The starting design is a 90-residue helical minibinder that sits against an Fe-S oxidoreductase from Chlorobiales, using mainly its first, third and fifth helices. All structures and outcomes here come from computation, not measurement.

Target sequence: MNATYKSCMSNLHICKANCCKNGVWVDAEEAKRIQAEVLKRDSLADLHDKVLWSEEDEDTDYFPTGKGVGTNPQSPEGPCIFLGSDYKCRIYEVRPHFCADYPFMHPLAESTKPVMIDNMFEEDKNCIYHKLLSATLKSIEEEREADAKEAAAKTP

Starting binder: MISMYEAEKLIEEGTEESFKKLNDGILEYVKEFEKTGDENLLRFIILILIHAFPAIKEGSSFEEFSKKLEEFLKDWKVIKKDLKKYEKIL

Folding the sequences together gives this model.
Amino acid sequence: MNATYKSCMSNLHICKANCCKNGVWVDAEEAKRIQAEVLKRDSLADLHDKVLWSEEDEDTDYFPTGKGVGTNPQSPEGPCIFLGSDYKCRIYEVRPHFCADYPFMHPLAESTKPVMIDNMFEEDKNCIYHKLLSATLKSIEEEREADAKEAAAKTP
Amino acid sequence: MISMYEAEKLIEEGTEESFKKLNDGILEYVKEFEKTGDENLLRFIILILIHAFPAIKEGSSFEEFSKKLEEFLKDWKVIKKDLKKYEKIL
């Protein structure tokens, strides 16, 4: 288990899995892969006889297969069915691409740049990745200011 | 250009070849950042590094990767420092 996953897990009591509360869209082929993994895992036996996905939606620009499903069978924007009561993702190791890229979206179309998910990132300041990114950017700015001040002090 | 999903797979594989591919992917984003100044590219590079640092310290190509990155990102030491800070909190 990589150390980045441990960092996320250690922060769940603060972020309360806000990234999962409104579900996520999953490409139809990814959903088939995830369903197969659920059926292999005895720890997920409570899901084996349940409908896991919303109705399909079509979007040729967003989904590689042109079709996707939400992670809540009642509503594509409902809480993710794989979110545990302890805020842990029950399928973390095989999670969808969009969950792996969070807080970014990397379009599957050729040669496009990653795009930050605007409203989720602005509203999810308790996410460990938001904290780490913000702290790192602040440190970079502080180091640049300190270097500039030192350089100016040497020039008179 | 490499996604975070692809980068994580390369990190988990952990071979010299996979770290070379990861390094090439990161440097492609660095080149685009220098060309455009798009801060979202810098943020994405940092996110990849946040995922990679624990694994890269143990990898066979860590020194080559770190050297190229340090030559390119003057702030490498700052990034390591911030990650260490969060490791202590966690």

Binder helix 3 lays Phe44, Ile46, Leu47 and Ile50 across a largely hydrophobic target surface that includes Phe104, Tyr129 and Leu133. Helix 1 hydrogen-bonds through its backbone to target Asp101, and its Glu8 forms a salt bridge with target Arg95. Helix 5 follows the target helix from Leu132 to Glu143. Each round mutates the current lead, initially this binder.

What happens with Asp75→Leu and Tyr86→Phe?

Prediction: The pair is neutral and is not kept. Loop residue 75 gives up a faint contact with target Ile140. Without its hydroxyl, the helix 5 ring at 86 moves from target Leu132 to Thr136 and Ile140, apparently an even exchange.

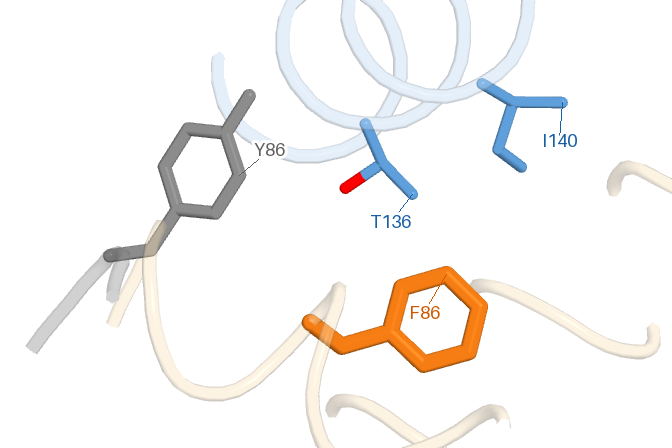
Tyr86→Phe by target Thr136 and Ile140, with the old binder overlaid on the new pose (old side chain gray, new orange, target blue). In every panel, a dashed line is a polar contact in that particular model; some don't hold up in repeat predictions, and the text doesn't count them.

How do His51→Leu and Val78→Leu fare?

Prediction: Modelled binding is about the same, so the lead stays. In helix 3, residue 51 trades target Thr4 and Tyr129 for target Tyr5, while residue 78 in helix 5 loses its packing. New contacts with target Pro103 and Phe104 may compensate.

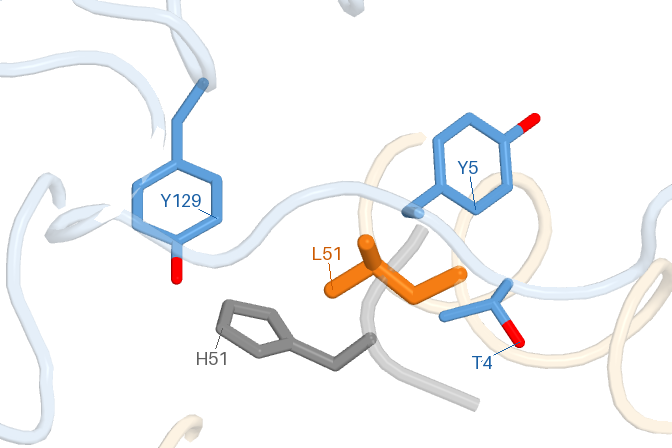
His51→Leu with target Thr4, Tyr5 and Tyr129.

What about Tyr5→Asn with Asp75→Pro?

Prediction: This round is also neutral. The small Asn5 in helix 1 only grazes target His97 and Ala100 and loses the backbone hydrogen bond to Asp101, while Pro75 has no lasting partner. Added packing elsewhere, including binder Trp76 against target Arg144, may offset this.

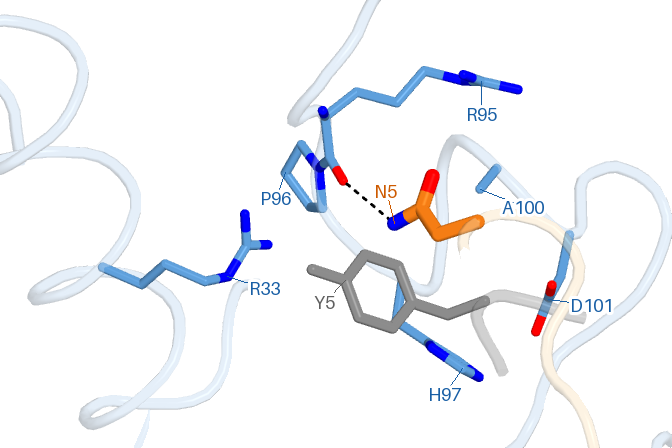
Binder Tyr5→Asn near target Arg95, His97, Ala100 and Asp101.

What follows from two loop mutations, Ser3→Gln and Asp38→Trp?

Prediction: They are expected to impair binding severely. Ser3 only brushes target Asp101 and His106, and Asp38 has no regular partner. The variant cannot be placed reliably on the target, and those sparse contacts do not explain why.

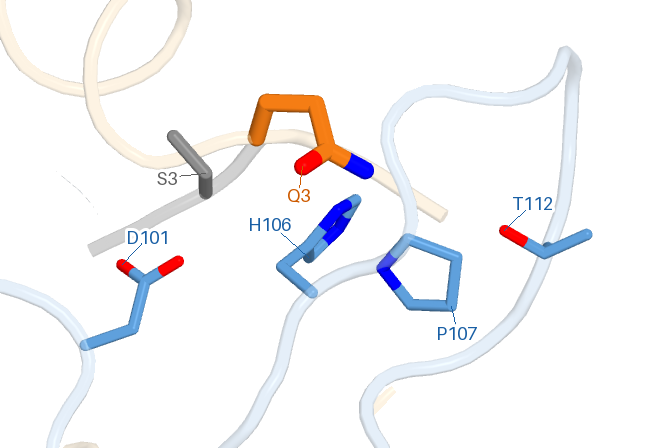
Ser3→Gln overlaid on the earlier pose, near target Asp101 and His106.

What do Ile46→Met and Asp75→Phe do?

Prediction: The pair is deleterious, and its pose is uncertain. In the lead, Ile46 rests on target Leu133 and Thr136, whereas Asp75 is peripheral. Flexible methionine may fit that surface less well than branched isoleucine, though neither mutation is tested alone.

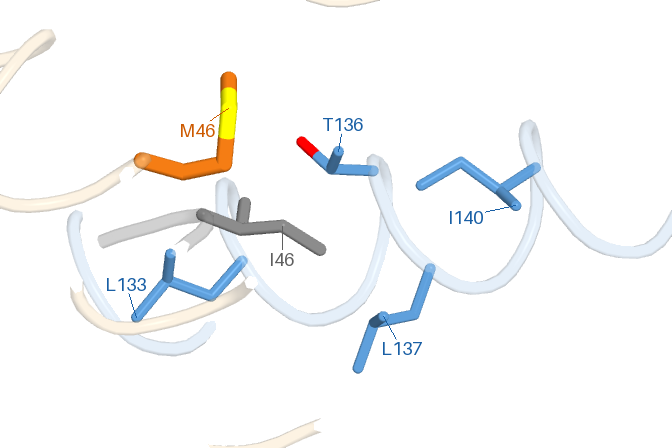
Ile46→Met with target Leu133, Thr136, Leu137 and Ile140.

How does the binder respond to Asn40→Trp and Ile79→Tyr?

Prediction: Computed binding weakens. Asn40 in helix 3 skims target Phe104 and Met116, and Ile79 in helix 5 makes no consistent contact. Two bulky rings might crowd their surroundings, but there is no dependable pose to confirm it.

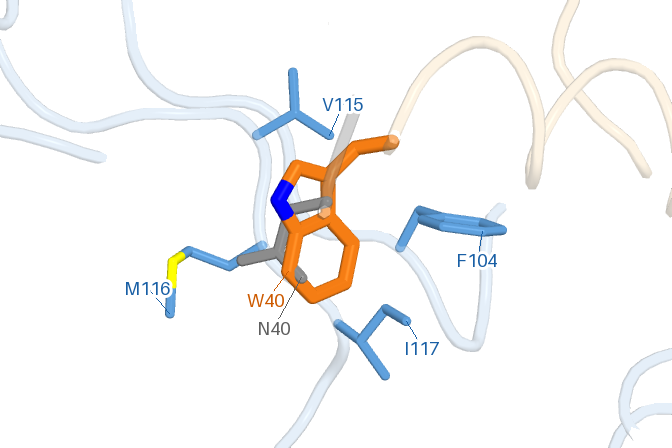
Asn40→Trp near target Phe104 and Met116.

And Arg43→Lys with Ile79→Val?

Prediction: The modelled interface improves, and this variant becomes the current lead. Lys43 in helix 3 retains arginine's charge and its packing against target Phe104 and Leu137, while residue 79 still lacks a stable partner. Both side chains are smaller, but the contacts do not explain the gain.

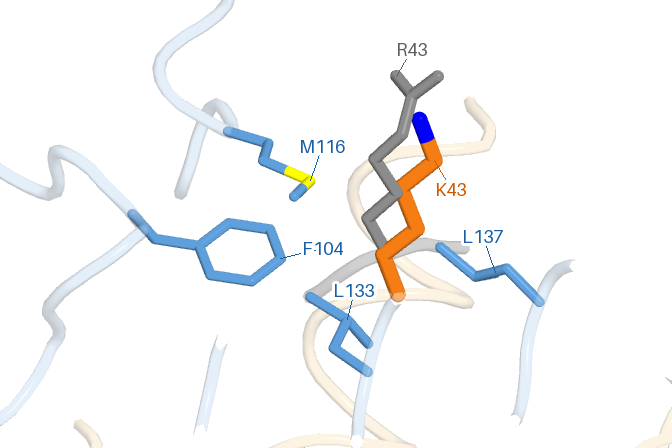
Arg43→Lys among target Phe104, Met116, Leu133 and Leu137.

What does Asp82→Tyr do alone?

Prediction: It is neutral and is set aside. In this lead, Asp82 on helix 5 just reaches target Ile140. Tyrosine lies against target Ala135 and Thr136, so additional packing need not bring an advantage.

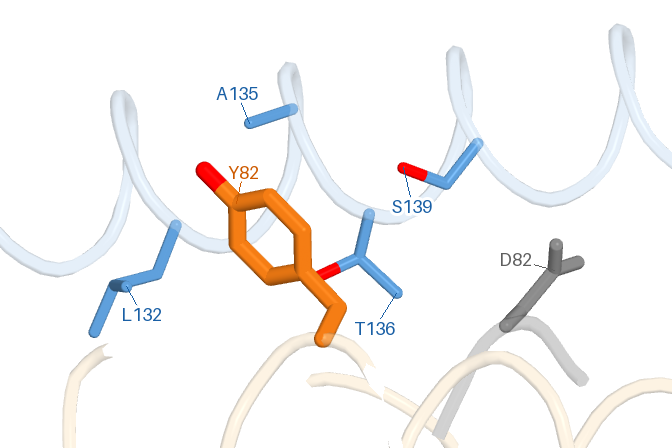
Asp82→Tyr by target Ala135 and Thr136, with the old binder overlaid on the new pose.

What is the effect of Ser60→Pro?

Prediction: The mutation is beneficial and joins Lys43 and Val79 in the current lead. Neither residue at this loop position engages the target, but binder Tyr86 gains hydrogen bonds to target Thr136 and the Leu132 backbone, and binder Leu90 meets target Ser7. Proline restricts backbone motion, so it may help indirectly by steadying the fold.

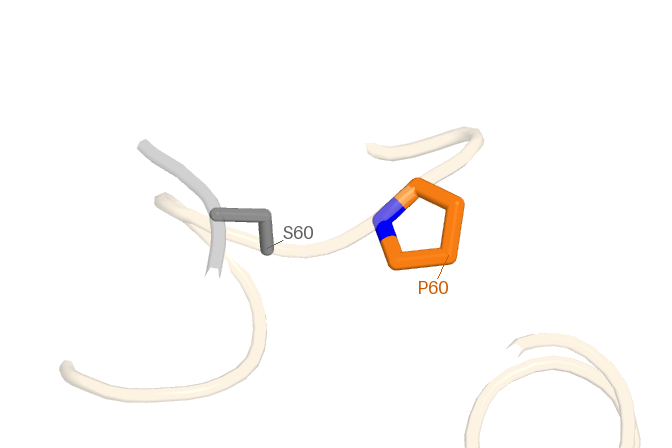
Ser60→Pro, with the old binder overlaid on the new pose and no target residue close enough to draw.

Where do Glu8→Ile and Tyr86→Lys take the design?

Prediction: The modelled interface deteriorates sharply. Ile8 cannot form the salt bridge to target Arg95, and Lys86 loses tyrosine's packing and hydrogen bonds around target Leu132 and Thr136. The pose shifts, plausibly because two separate anchors go at once.

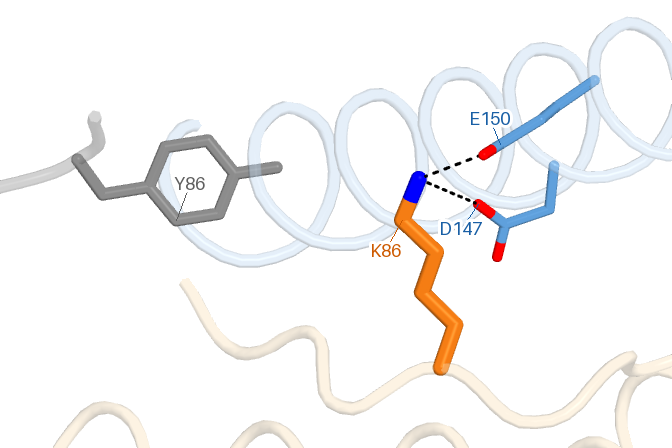
Tyr86→Lys with target Asp147 and Glu150, the old binder overlaid on the new pose.

What comes of Ile46→Asp with Val78→Phe?

Prediction: Together they are strongly deleterious. Asp46 hydrogen-bonds to target Thr136, but loses target Leu137 and puts a charge against Leu133, where shedding water is probably costly. Phe78 may contribute too, exchanging target Ser139 and Glu143 for Thr136.

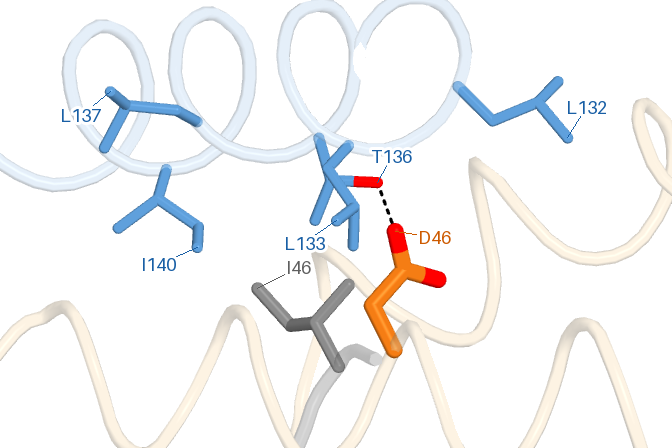
Ile46→Asp beside target Leu133, Thr136 and Leu137.

How about Phe44→His and Asp82→Pro?

Prediction: These mutations are expected to weaken binding. His44 still meets target Phe104 and Pro114, but with a more polar ring. Pro82 loses a hydrogen bond to target Ser139 and may distort helix 5, since proline has no backbone NH to donate.

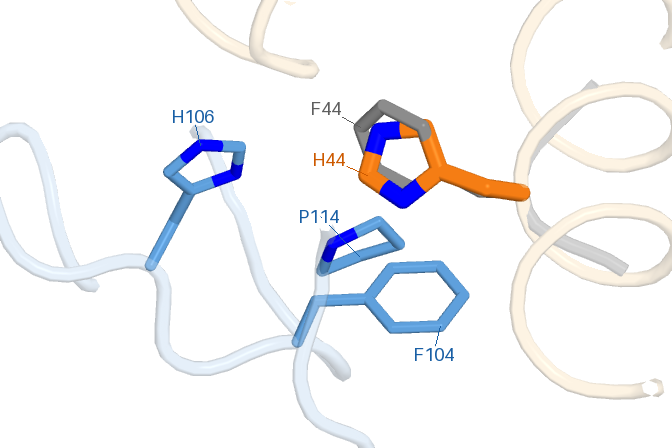
Phe44→His with target Phe104, His106 and Pro114.

What if Leu47→Ala accompanies Asp75→Arg?

Prediction: Modelled binding is greatly impaired. Leu47 spans target Pro103, Phe104 and Tyr129, whereas alanine reaches only Phe104, probably leaving a gap. The charge reversal at 75 also removes this lead's salt bridge to target Arg144, so the blame cannot be assigned to one mutation.

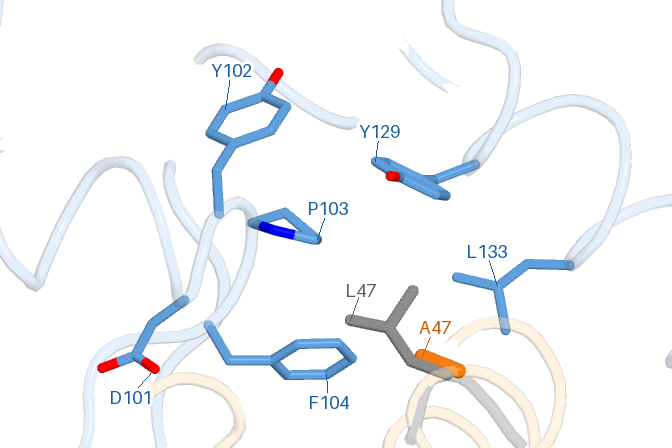
Leu47→Ala among target Pro103, Phe104 and Tyr129.

How does Phe33→Tyr compare with the lead?

Prediction: It is neutral, and the lead stands. The added hydroxyl turns a glancing contact between helix 2 and target Arg144 into a hydrogen bond, which may be worth little more than the bonds to water it replaces.

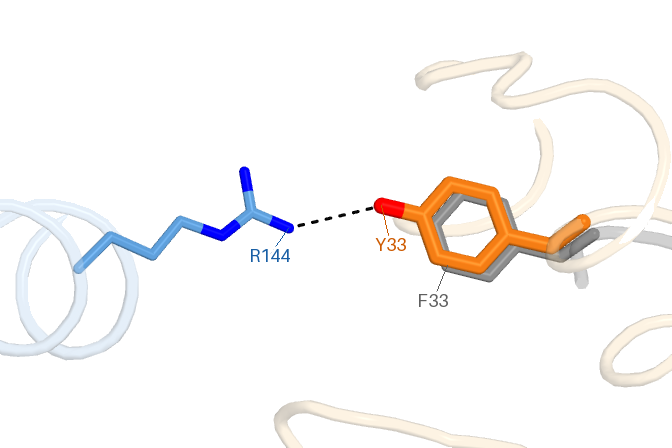
Phe33→Tyr beside target Arg144.

What results from Glu8→Arg and Tyr86→Trp?

Prediction: Computed binding hardly changes. Arg8 brings a like charge near target Arg95, but rests on target Ala100 and hydrogen-bonds to its backbone, perhaps compensating. Trp86 preserves aromatic packing against target Leu132 and a hydrogen bond to Thr136.

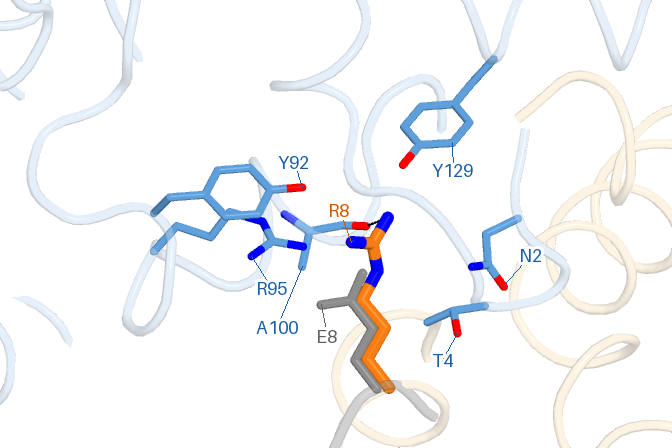
Glu8→Arg near target Thr4, Arg95 and Ala100.

And if Glu8→Arg comes with Phe44→Tyr?

Prediction: Again the result is neutral, and neither mutation is kept. Tyr44 holds target Phe104 and Pro114, adding contact with His106 and a hydrogen bond to Asp101. That may balance the loss of Glu8's salt bridge and of the bond from binder Tyr5 to target Asp101.

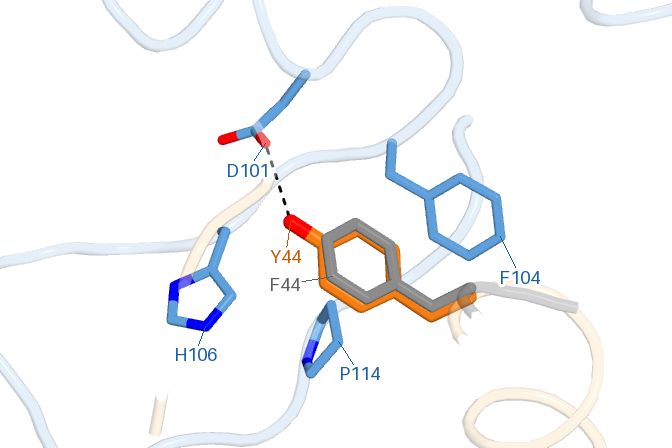
Phe44→Tyr with target Asp101, Phe104, His106 and Pro114.

What happens with Met4→His and Lys81→Arg?

Prediction: The pair is expected to strengthen binding and is carried forward. In helix 1, His4 keeps the backbone hydrogen bond to target Asp101, adds one to target Tyr5, and trades packing on target Ala100 for Phe104. Binder Glu8 and Ile11 also settle against target Tyr5. Residue 81 in helix 5, previously free, only grazes target Ser139. The contacts suggest a better-seated helix 1, though neither mutation is isolated.

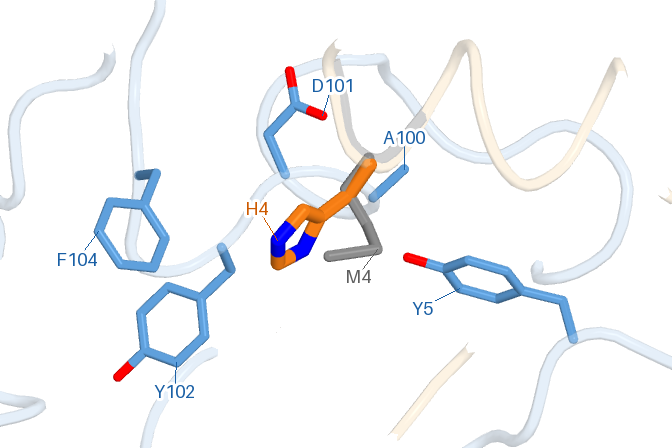
Met4→His among target Tyr5, Ala100, Asp101 and Phe104.

This variant is the best overall, carrying Met4→His, Arg43→Lys, Ser60→Pro, Ile79→Val and Lys81→Arg. It is predicted to bind far better than the starting design, with a confidently modelled interface.

Final binder: MISHYEAEKLIEEGTEESFKKLNDGILEYVKEFEKTGDENLLKFIILILIHAFPAIKEGPSFEEFSKKLEEFLKDWKVVKRDLKKYEKIL

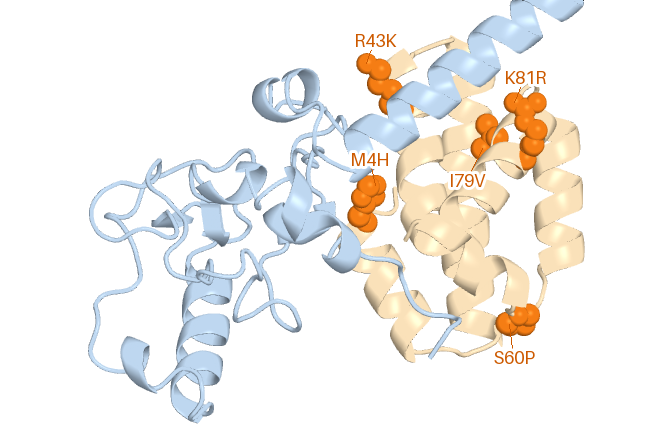
The final complex, with the target pale blue, the binder pale orange and side chains that differ from the start as orange spheres.

What, then, does this target want? The predictions favor a hydrophobic center on binder helix 3: phenylalanine or tyrosine at 44 against target Phe104 and Pro114, isoleucine at 46 against target Leu133 and Leu137, and leucine at 47 reaching target Phe104 and Tyr129. Alongside them, binder Lys43 offers both packing and, in the final model, a salt bridge to target Glu122.

Around that center, they favor helix 1 backbone bonds to target Asp101, with His4 in the best design, and an aromatic residue at 86 near target Leu132 and Thr136. Binder Glu8 and Asp75 pair with target arginines, though each is replaced in some neutral variants. Proline helps at loop position 60, away from the interface.

The cautions all come from paired mutations, so they are less certain individually. The predictions disfavor aspartate or methionine at 46, a small residue at 47, histidine at 44 with proline in helix 5, and losing the contacts at 8 and 86 together. They also disfavor both variants that place tryptophan at 38 or 40, near the start of helix 3.